The surface that this nanobody covers on its target, a bacterial acylphosphatase, is made of loops and the helices beside them. One loop carries a pair of arginines followed by a hydrophobic run of phenylalanine, proline and isoleucine. Another offers a valine and the backbone of a glycine, while the helices add a tyrosine and several polar and charged side chains.

Target sequence: MFARKSRDEVEGGGAAASDAAGGDTRRIHVRFVGQVQGVGFRWTSQRVAFDLGLTGWVRNEPDGSVSMELQGPSEAVATFFTRLLESYRRFPISYTIDSKEDIPPMPGETEFSVRF

Starting nanobody: QVQLQESGGGLVQAGGSLRLSCAASGSTFSPDIYGWYRQAPGKEREFVAAIFIGGTTIYRDSVKGRFTISRDNAKNTVYLQMNSLKPEDTAVYYCLAFNFGGFGSFEYWGQGTQVTVSS

Backbone model:
């Protein structure tokens, strides 16, 4: 899906870095499997999250997967995945999302951190 | 600004080997990714291989097992060892360096080196 429409999306005005609206806030837990470790995935995720005003965290897991929690406006959360895929358009890594679940938002979160 | 210079191309018989080099100059940082693309006449430029700063490699399926990418961070140089060459590997080979380290992606391309594989 993502690869077939890589250039047709028009980037609208981004969400502000801090999201004072609150009522549109979505938090998800995501597990990525495949070629996701050793390819700059955590640092790329942090950059994309920062650009979109999203908060949360990302971590490499011992089994080779990457776990992430991602929070912000629903549209920015959705845009994150397109932007992440676009970051690898030159170097086609292969991954899938093994699970993606809505979880309760965490009030007061201000950063997207890389965990070890 | 980073400048990339490829070398090592040439004419080789099918089944032969070549080693391409790509030296980066004009910067003190190591790129997050080095890669190789190639373009045959009348075709789109296509991915060949990449190596990430942590040592992970990825390859186009048609070259896996025959080509090996490696990097020497001390020399800011990436290599492509090409074995068991086939006429369909004939192309201009381009080095690519990419850095995730700031807002916006940075990507730098070399000028290309010709590889010709005769049957």
């Amino acid at each position: 899906m993502f690869a077939r429409k890589s250039r047709d999306e028009v980037e609208g005005g981004g969400a502000a870095a801090s999201d004072a609206a609150g009522g549109d806030t979505r938090r998800i837990h995501v597990r990525f499997v495949g070629q996701v470790q050793g390819v700059g995935f955590r640092w790329t995720s942090q950059r994309v999250a920062f650009d979109l005003g999203l908060t949360g965290w990302v971590r490499n897991e011992p089994d080779g997967s990457v776990s992430m929690e991602l929070q912000g406006p629903s549209e920015a959360v959705a845009t994150f995945f397109t932007r992440l895929l676009e970051s690898y358009r030159r170097f086609p890594i292969s991954y899938t999302i093994d699970s993606k679940e809505d979880i309760p938002p965490m009030p007061g979160e201000t950063e997207f951190s890389v965990r070890f | 600004q980073v400048q990339l210079q490829e070398s090592g191309g040439g004419l080789v018989q099918a089944g032969g080997s070549l080693r391409l080099s790509c030296a980066a100059s004009g910067s003190t940082f190591s790129p997050d990714i080095y890669g190789w693309y190639r373009q045959a006449p009348g075709k789109e430029r296509e991915f060949v291989a990449a190596i990430f700063i942590g040592g992970t490699t990825i390859y186009r399926d048609s070259v896996k097992g025959r080509f090996t990418i490696s990097r020497d961070n001390a020399k800011n140089t990436v290599y492509l060892q090409m074995n068991s060459l086939k006429p369909e590997d004939t192309a201009v080979y381009y080095c690519l360096a990419f850095n995730f380290g700031g807002f916006g992606s940075f990507e730098y391309w070399g000028q290309g080196t010709q590889v010709t594989v005769s049957s």

Nothing here comes from a bench experiment: the structures and all effects on binding are a model's predictions. Residues are numbered sequentially along each chain, so nanobody positions do not follow an antibody numbering scheme.

The starting interface centres on the target's F91, which is surrounded by the binder's I33 in CDR1, F47 in the framework, A50 and I58 in CDR2, and L96 and F98 in CDR3. Next door, the target's R90 forms a salt bridge with binder E107 and, through its backbone, a hydrogen bond with binder Y37. Binder F52 and T56 cover the target's V39, and binder F100 rests on the target's Y88.

Each mutant is made from the reference, the best design so far, and compared with it. The starting nanobody is the first reference.

## Mutant 1: position 52

Substituting F to M at position 52, in CDR2, gives a mutant that ranks lower than the reference. The phenylalanine lies against the target's V39, whereas with methionine the model finds no reliable placement for the binder, so no new contacts can be read. Methionine is hydrophobic but flexible, which suggests that this site needs the broad, rigid face of a ring.

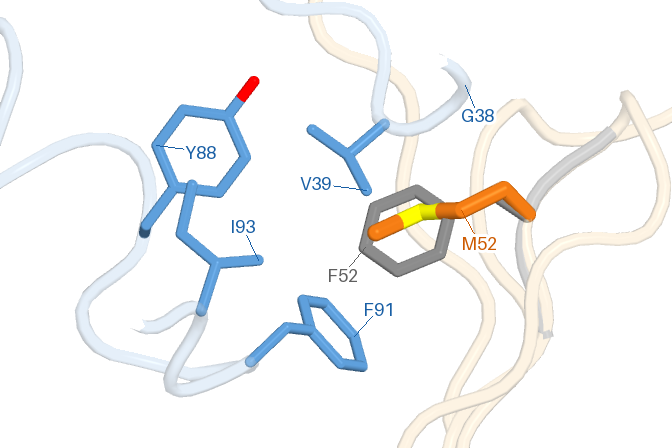
F to M at position 52, laid onto the reference's pose, with the old side chain in gray, the new one in orange and target residues including V39, Y88 and F91 in blue. These views use one predicted model apiece and draw its polar contacts as dashes; some don't hold up in repeat predictions, and the text doesn't count them.

## Mutant 2: position 103

With F to S at position 103, in CDR3, the design underperforms in silico. F103 has no consistent contact with the target in the reference, yet the serine mutant cannot be positioned with confidence. The contacts do not explain this, although the ring may help to shape CDR3.

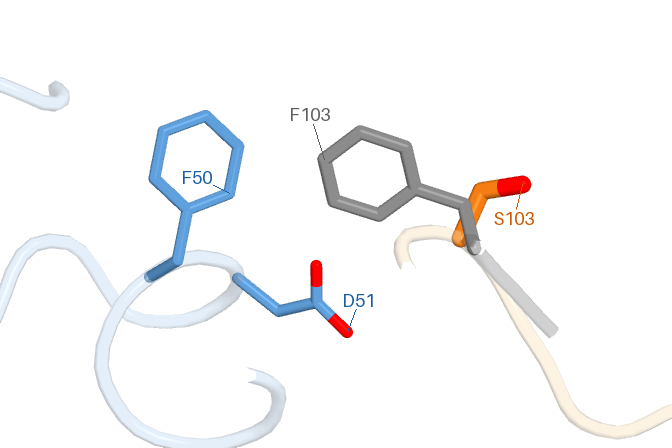
F to S at position 103, overlaid on the reference's pose near the target's F50 and D51.

## Mutant 3: positions 56 and 103

This mutant pairs T to S at position 56 with F to S at position 103, and it ranks lower. In the reference, T56 of CDR2 hydrogen-bonds to the backbone of the target's G38 and sits against G38 and V39. Serine keeps the hydroxyl and drops a methyl group, but the modelled complex is too uncertain to show what survives. Since the substitution at 103 is unfavorable by itself, the loss cannot be assigned to position 56.

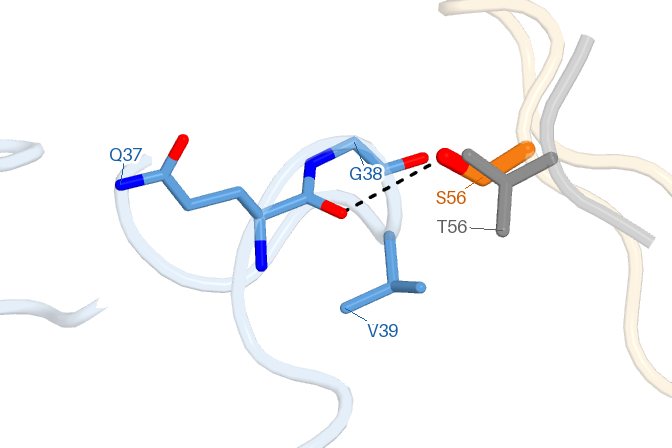
T to S at position 56, beside the target's Q37, G38 and V39.

## Mutant 4: position 96

L to T at position 96, at the base of CDR3, lowers the ranking. The leucine presses against the target's F91, and with threonine no convincing complex emerges. Threonine is shorter, more polar and branched close to the backbone, so it probably covers the aromatic ring less well.

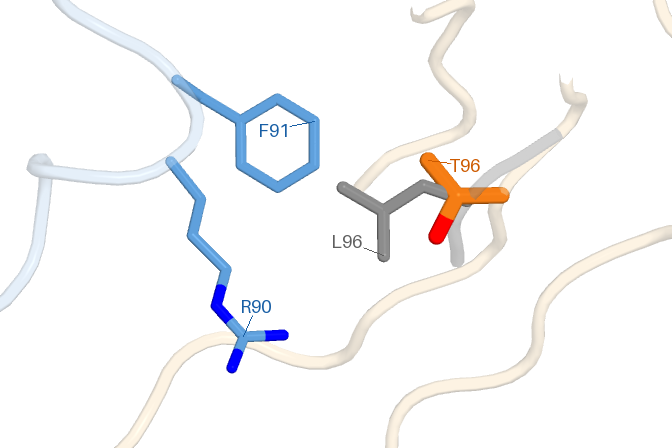
L to T at position 96, with the target's R90 and F91.

## Mutant 5: position 50

A mutant carrying A to I at position 50, in CDR2, underperforms the reference in silico. The alanine's methyl group already meets the target's F91, and the isoleucine version has no well-defined position on the target. A larger hydrophobic side chain helps only where there is room for it, and here it likely crowds the space that F91 occupies.

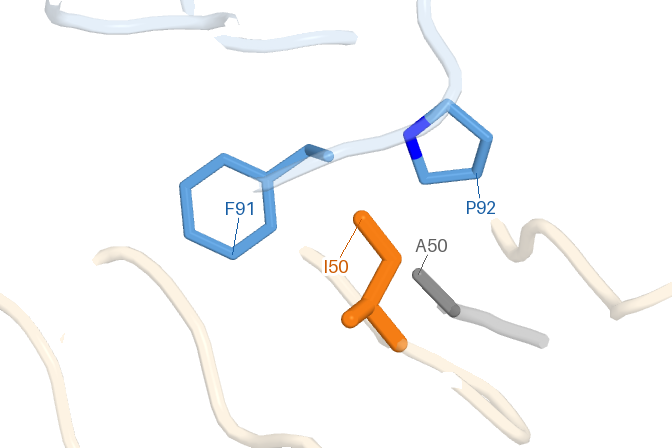
A to I at position 50, next to the target's F91 and P92.

## Mutant 6: positions 99 and 103

Together, N to D at position 99 and F to S at position 103 rank below the reference. Neither original CDR3 residue holds a steady contact with the target, and the mutant's placement is unresolved, so the contacts offer no explanation. The effect of the added negative charge cannot be separated from that of serine at 103.

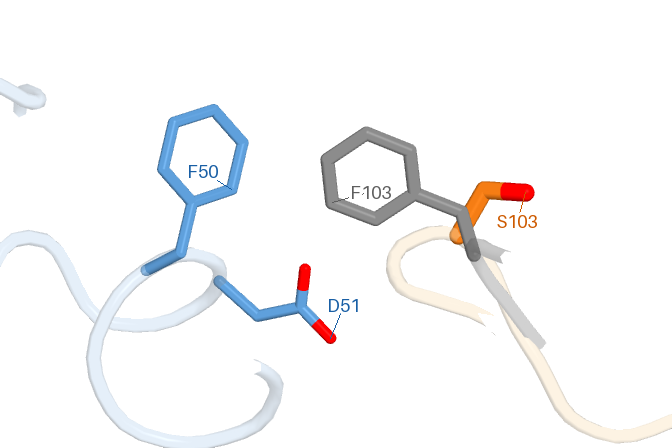
F to S at position 103 in the double mutant, laid onto the reference's pose by the target's F50 and D51.

## Mutant 7: positions 52 and 102

Combining F to L at position 52 with G to V at position 102 yields a lower rank. In the reference, F52 covers the target's V39 and G102 only grazes the target's R47, while the mutant has no dependable pose. Leucine removes the aromatic face, and valine restricts a CDR3 backbone that glycine leaves flexible. Either could be responsible, and the starting nanobody remains the reference.

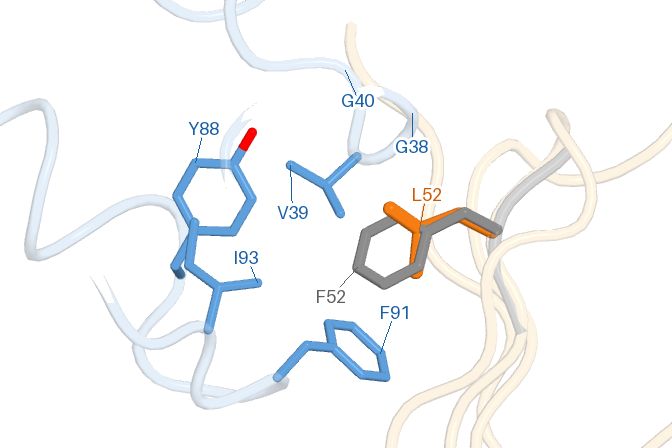
F to L at position 52, overlaid on the reference's pose among target residues including V39, Y88, F91 and I93.

## Mutant 8: position 33

The mutant with I to A at position 33, in CDR1, outperforms the reference in silico. Alanine still contacts the target's F91, as isoleucine does, and new contacts appear elsewhere. Binder D32 forms a salt bridge with target R47, binder F52 reaches target F91, and binder L96 meets target R90.

A plausible reading is that isoleucine is too bulky here, and that trimming it lets the surrounding surfaces settle together. A substitution can thus matter through its neighbors' contacts as well as its own. This mutant becomes the reference, and A33 is carried forward.

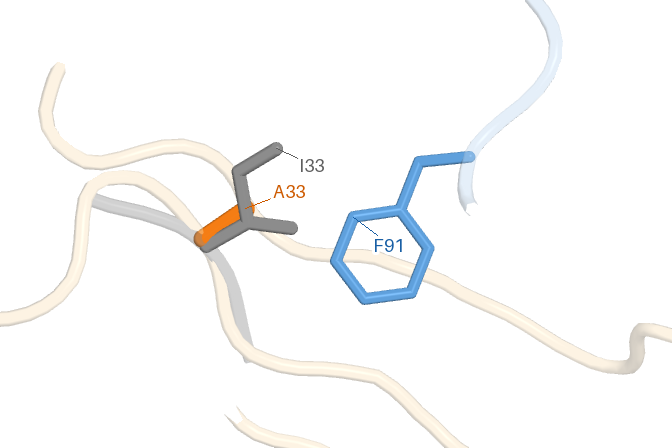
I to A at position 33 beside the target's F91, with the previous binder laid onto the new pose.

## Mutant 9: position 52

Made alone on the new reference, F to L at position 52 ranks far lower. F52 now touches the target's V39, Y88 and F91, tying together separate stretches of the chain, and with leucine the model cannot settle on an arrangement. As with methionine, hydrophobic character seems insufficient without the ring's reach and flat shape.

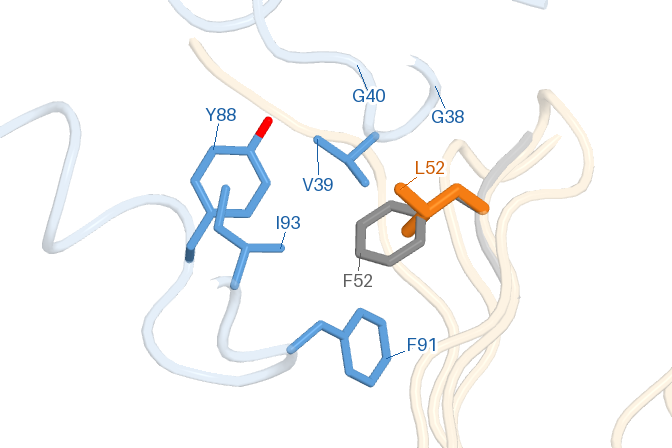
F to L at position 52, placed on the reference's pose with target residues including V39, Y88 and F91.

## Mutant 10: position 50

A to R at position 50 underperforms in silico by a wide margin. Alanine's contact with the target's F91 gives way to a complex that cannot be modelled confidently. Arginine brings length and charge into a hydrophobic spot, near a target loop that is already positive. Taken with the isoleucine result, this points to a tight size limit.

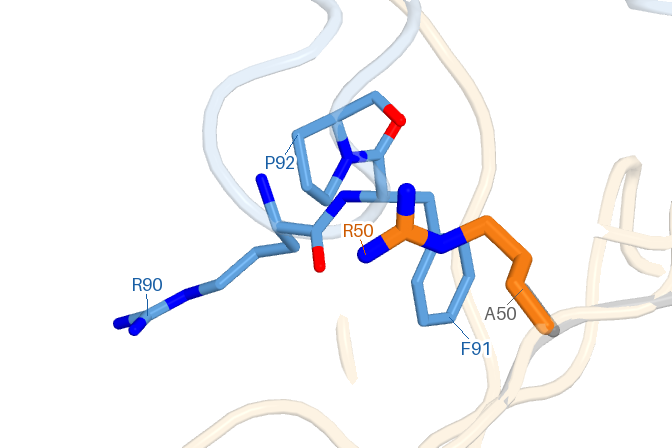
A to R at position 50, laid onto the reference's pose near the target's R90, F91 and P92.

## Mutant 11: position 101

After G to S at position 101, in CDR3, the design ranks about level with the reference. Glycine lightly brushes the target's R47 and S87. Serine does the same and also skims the target's D51, while binder F100 loses its contact with target T44. This lightly engaged position appears to accept a small polar side chain without benefit, and the reference keeps glycine.

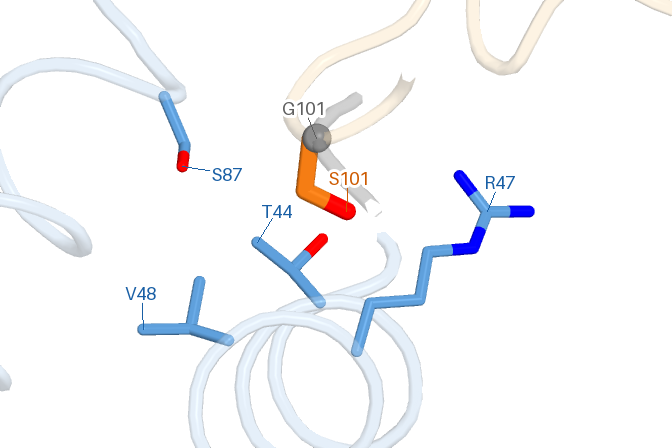
G to S at position 101, with the target's T44, R47, V48 and S87.

## Mutant 12: positions 52 and 100

F to E at position 52 and F to L at position 100 together send the design far down the ranking. In the reference, F52 spans the target's V39, Y88 and F91. F100 lies against the target's T44, S87, Y88 and F91, and its backbone hydrogen-bonds to target R47. No trustworthy pose remains for the mutant. Losing both rings and setting a charge against hydrophobic surface probably disrupts the core, though each substitution's share is unknown.

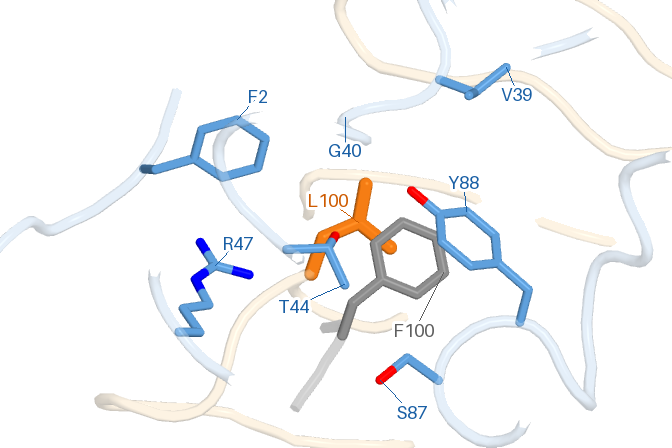
F to L at position 100, overlaid on the reference's pose with target residues including T44, R47, S87 and Y88.

## Mutant 13: position 56

T to G at position 56 leaves the ranking essentially unchanged. Threonine's packing against the target's G38 and V39 disappears, but glycine still hydrogen-bonds to G38, backbone to backbone. Binder I58 also gains a contact with target I93. These interactions may make up for the missing side chain. With no clear gain, T56 stays.

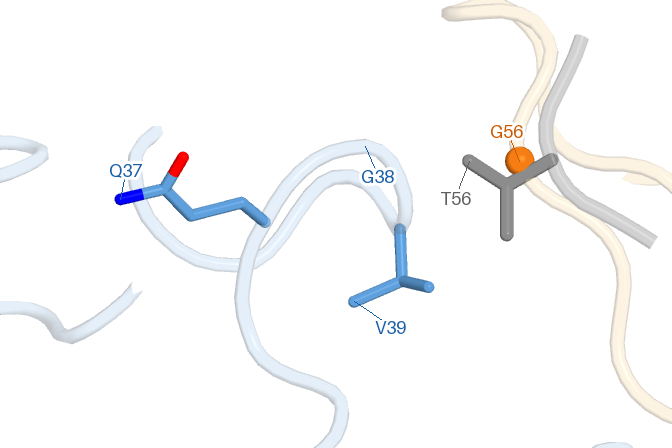
T to G at position 56, alongside the target's Q37, G38 and V39.

## Mutant 14: position 32

With D to N at position 32, in CDR1, the mutant performs on a par with the reference in silico. Aspartate forms a salt bridge with the target's R47, while neutral asparagine makes no lasting contact. Meanwhile, binder F52 picks up target I93 and binder F100 loses target F91. The salt bridge seems to add little overall, as is common for charge pairs that compete with water. The reference retains D32.

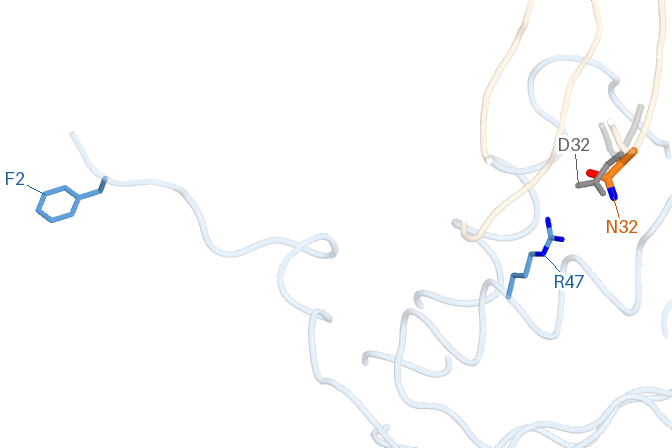
D to N at position 32, with the target's F2 and R47.

## Mutant 15: positions 34 and 98

Y to L at position 34, in CDR1, comes with F to H at position 98, in CDR3, and the pair ranks higher. Position 34 makes only glancing contact with the target's F91, before and after. F98 lies against the target's R89, R90 and F91, and histidine keeps R90 and F91 but lets go of R89.

Both new side chains are smaller, so relief of crowding is possible, but the contacts show no clear cause and neither substitution can be credited alone. L34 and H98 join A33 in the new reference.

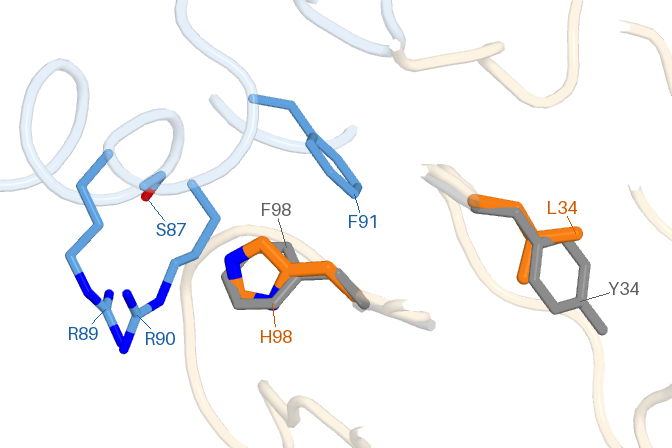
F to H at position 98 and Y to L at position 34, with the target's S87, R89, R90 and F91.

## Mutant 16: position 52

F to V at position 52 heavily underperforms in silico. In this reference the ring contacts the target's V39, Y88, F91 and I93, whereas the valine mutant cannot be placed reliably. Short, branched valine presumably cannot span that patch, in keeping with the other non-aromatic replacements.

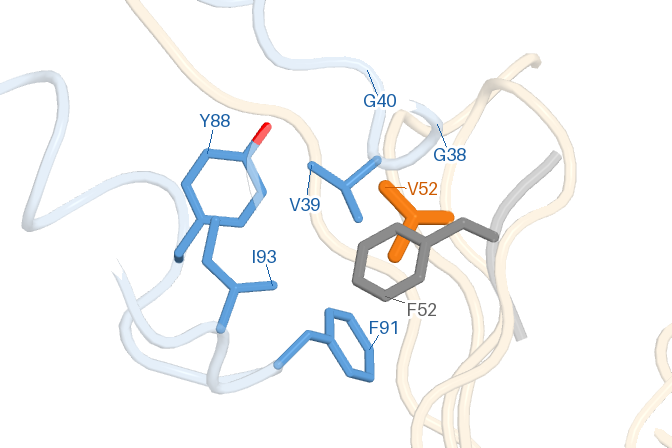
F to V at position 52, among target residues including V39, Y88, F91 and I93.

## Mutant 17: position 98

Substituting H to G at position 98 produces a design that outperforms the reference in silico. Histidine rests on the target's R90 and F91, while glycine scarcely reaches F91. Binder F47 and I58 also lose their contacts with F91, and I58 gains one with target I93.

The rank rises even though packing is lost, so the contacts alone do not account for it. Removing the side chain may give the target loop more room, or let CDR3 adopt a more suitable shape. G98 is carried forward with A33 and L34.

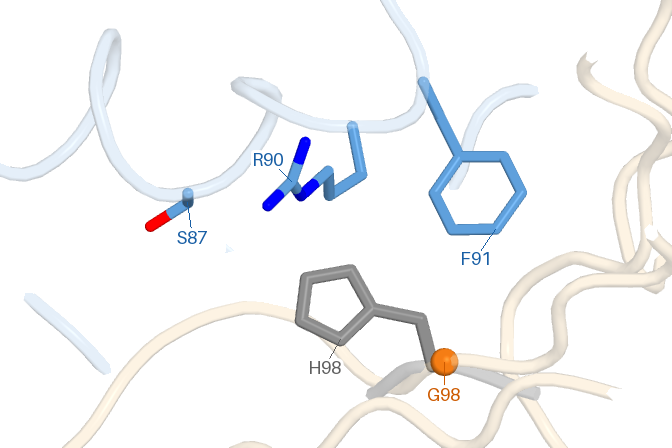
H to G at position 98, near the target's S87, R90 and F91.

## Mutant 18: position 52

On its own, F to E at position 52 ranks far below the reference. The phenylalanine nestles among the target's V39, Y88, F91 and I93, and with glutamate no credible complex is found. Burying a carboxylate there would strip away its water without supplying a positive partner, a likely cost on top of losing the ring. The reference keeps F52.

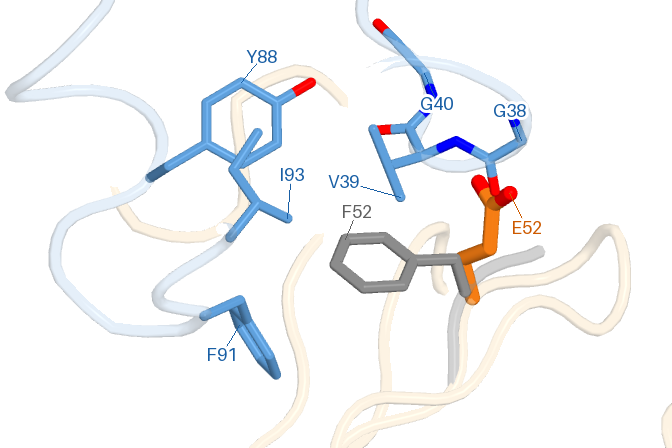
F to E at position 52, laid onto the reference's pose with target residues including V39, Y88, F91 and I93.

## What the predictions favor

The best design overall is mutant 17, which carries I to A at position 33, Y to L at position 34 and, by way of histidine, F to G at position 98. It ranks far higher than the starting nanobody, and its interface is predicted with moderate confidence.

Final nanobody: QVQLQESGGGLVQAGGSLRLSCAASGSTFSPDALGWYRQAPGKEREFVAAIFIGGTTIYRDSVKGRFTISRDNAKNTVYLQMNSLKPEDTAVYYCLAGNFGGFGSFEYWGQGTQVTVSS

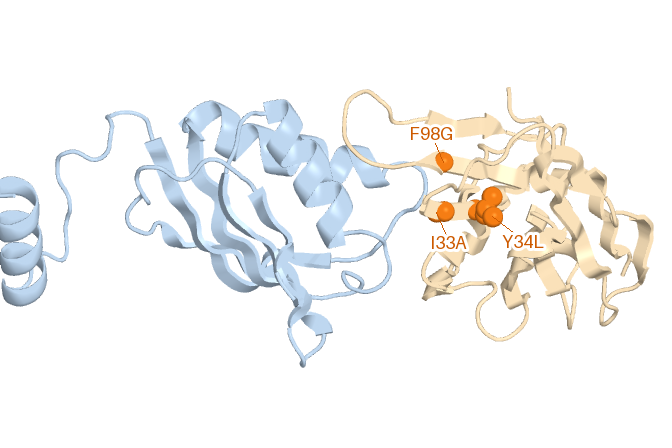
The whole final complex, with the target in pale blue, the binder in pale orange and the side chains that differ from the start as orange spheres.

The predictions favor a binder that surrounds the target's F91 with hydrophobic groups while leaving it room. Binder A33 and A50 supply small side chains, L96 a longer aliphatic one, and F52 an aromatic ring that also reaches the target's V39, Y88 and I93. At position 98, glycine is preferred to histidine. Binder F100 extends the core toward the target's T44, S87 and Y88, though it is never varied alone, and binder F47 and I58 cover the target's P92.

Polar contacts ring this core in the final model. Binder E107 pairs with the target's R89 and R90, and binder Y37 and W109 also hold R90, but none of these positions is tested by substitution. The backbones of binder F100, G101 and F103 hydrogen-bond to the target's R47, S87 and D51, respectively. Positions 32, 56 and 101 look more forgiving, accepting asparagine, glycine and serine in that order with little change.

The substitutions to avoid, by these predictions, are methionine, leucine, valine or glutamate at 52, bulky residues at 50, threonine at 96 and serine at 103. Predicted binding is best served by keeping phenylalanine at 52 and leucine at 96, with small residues at 33, 50 and 98.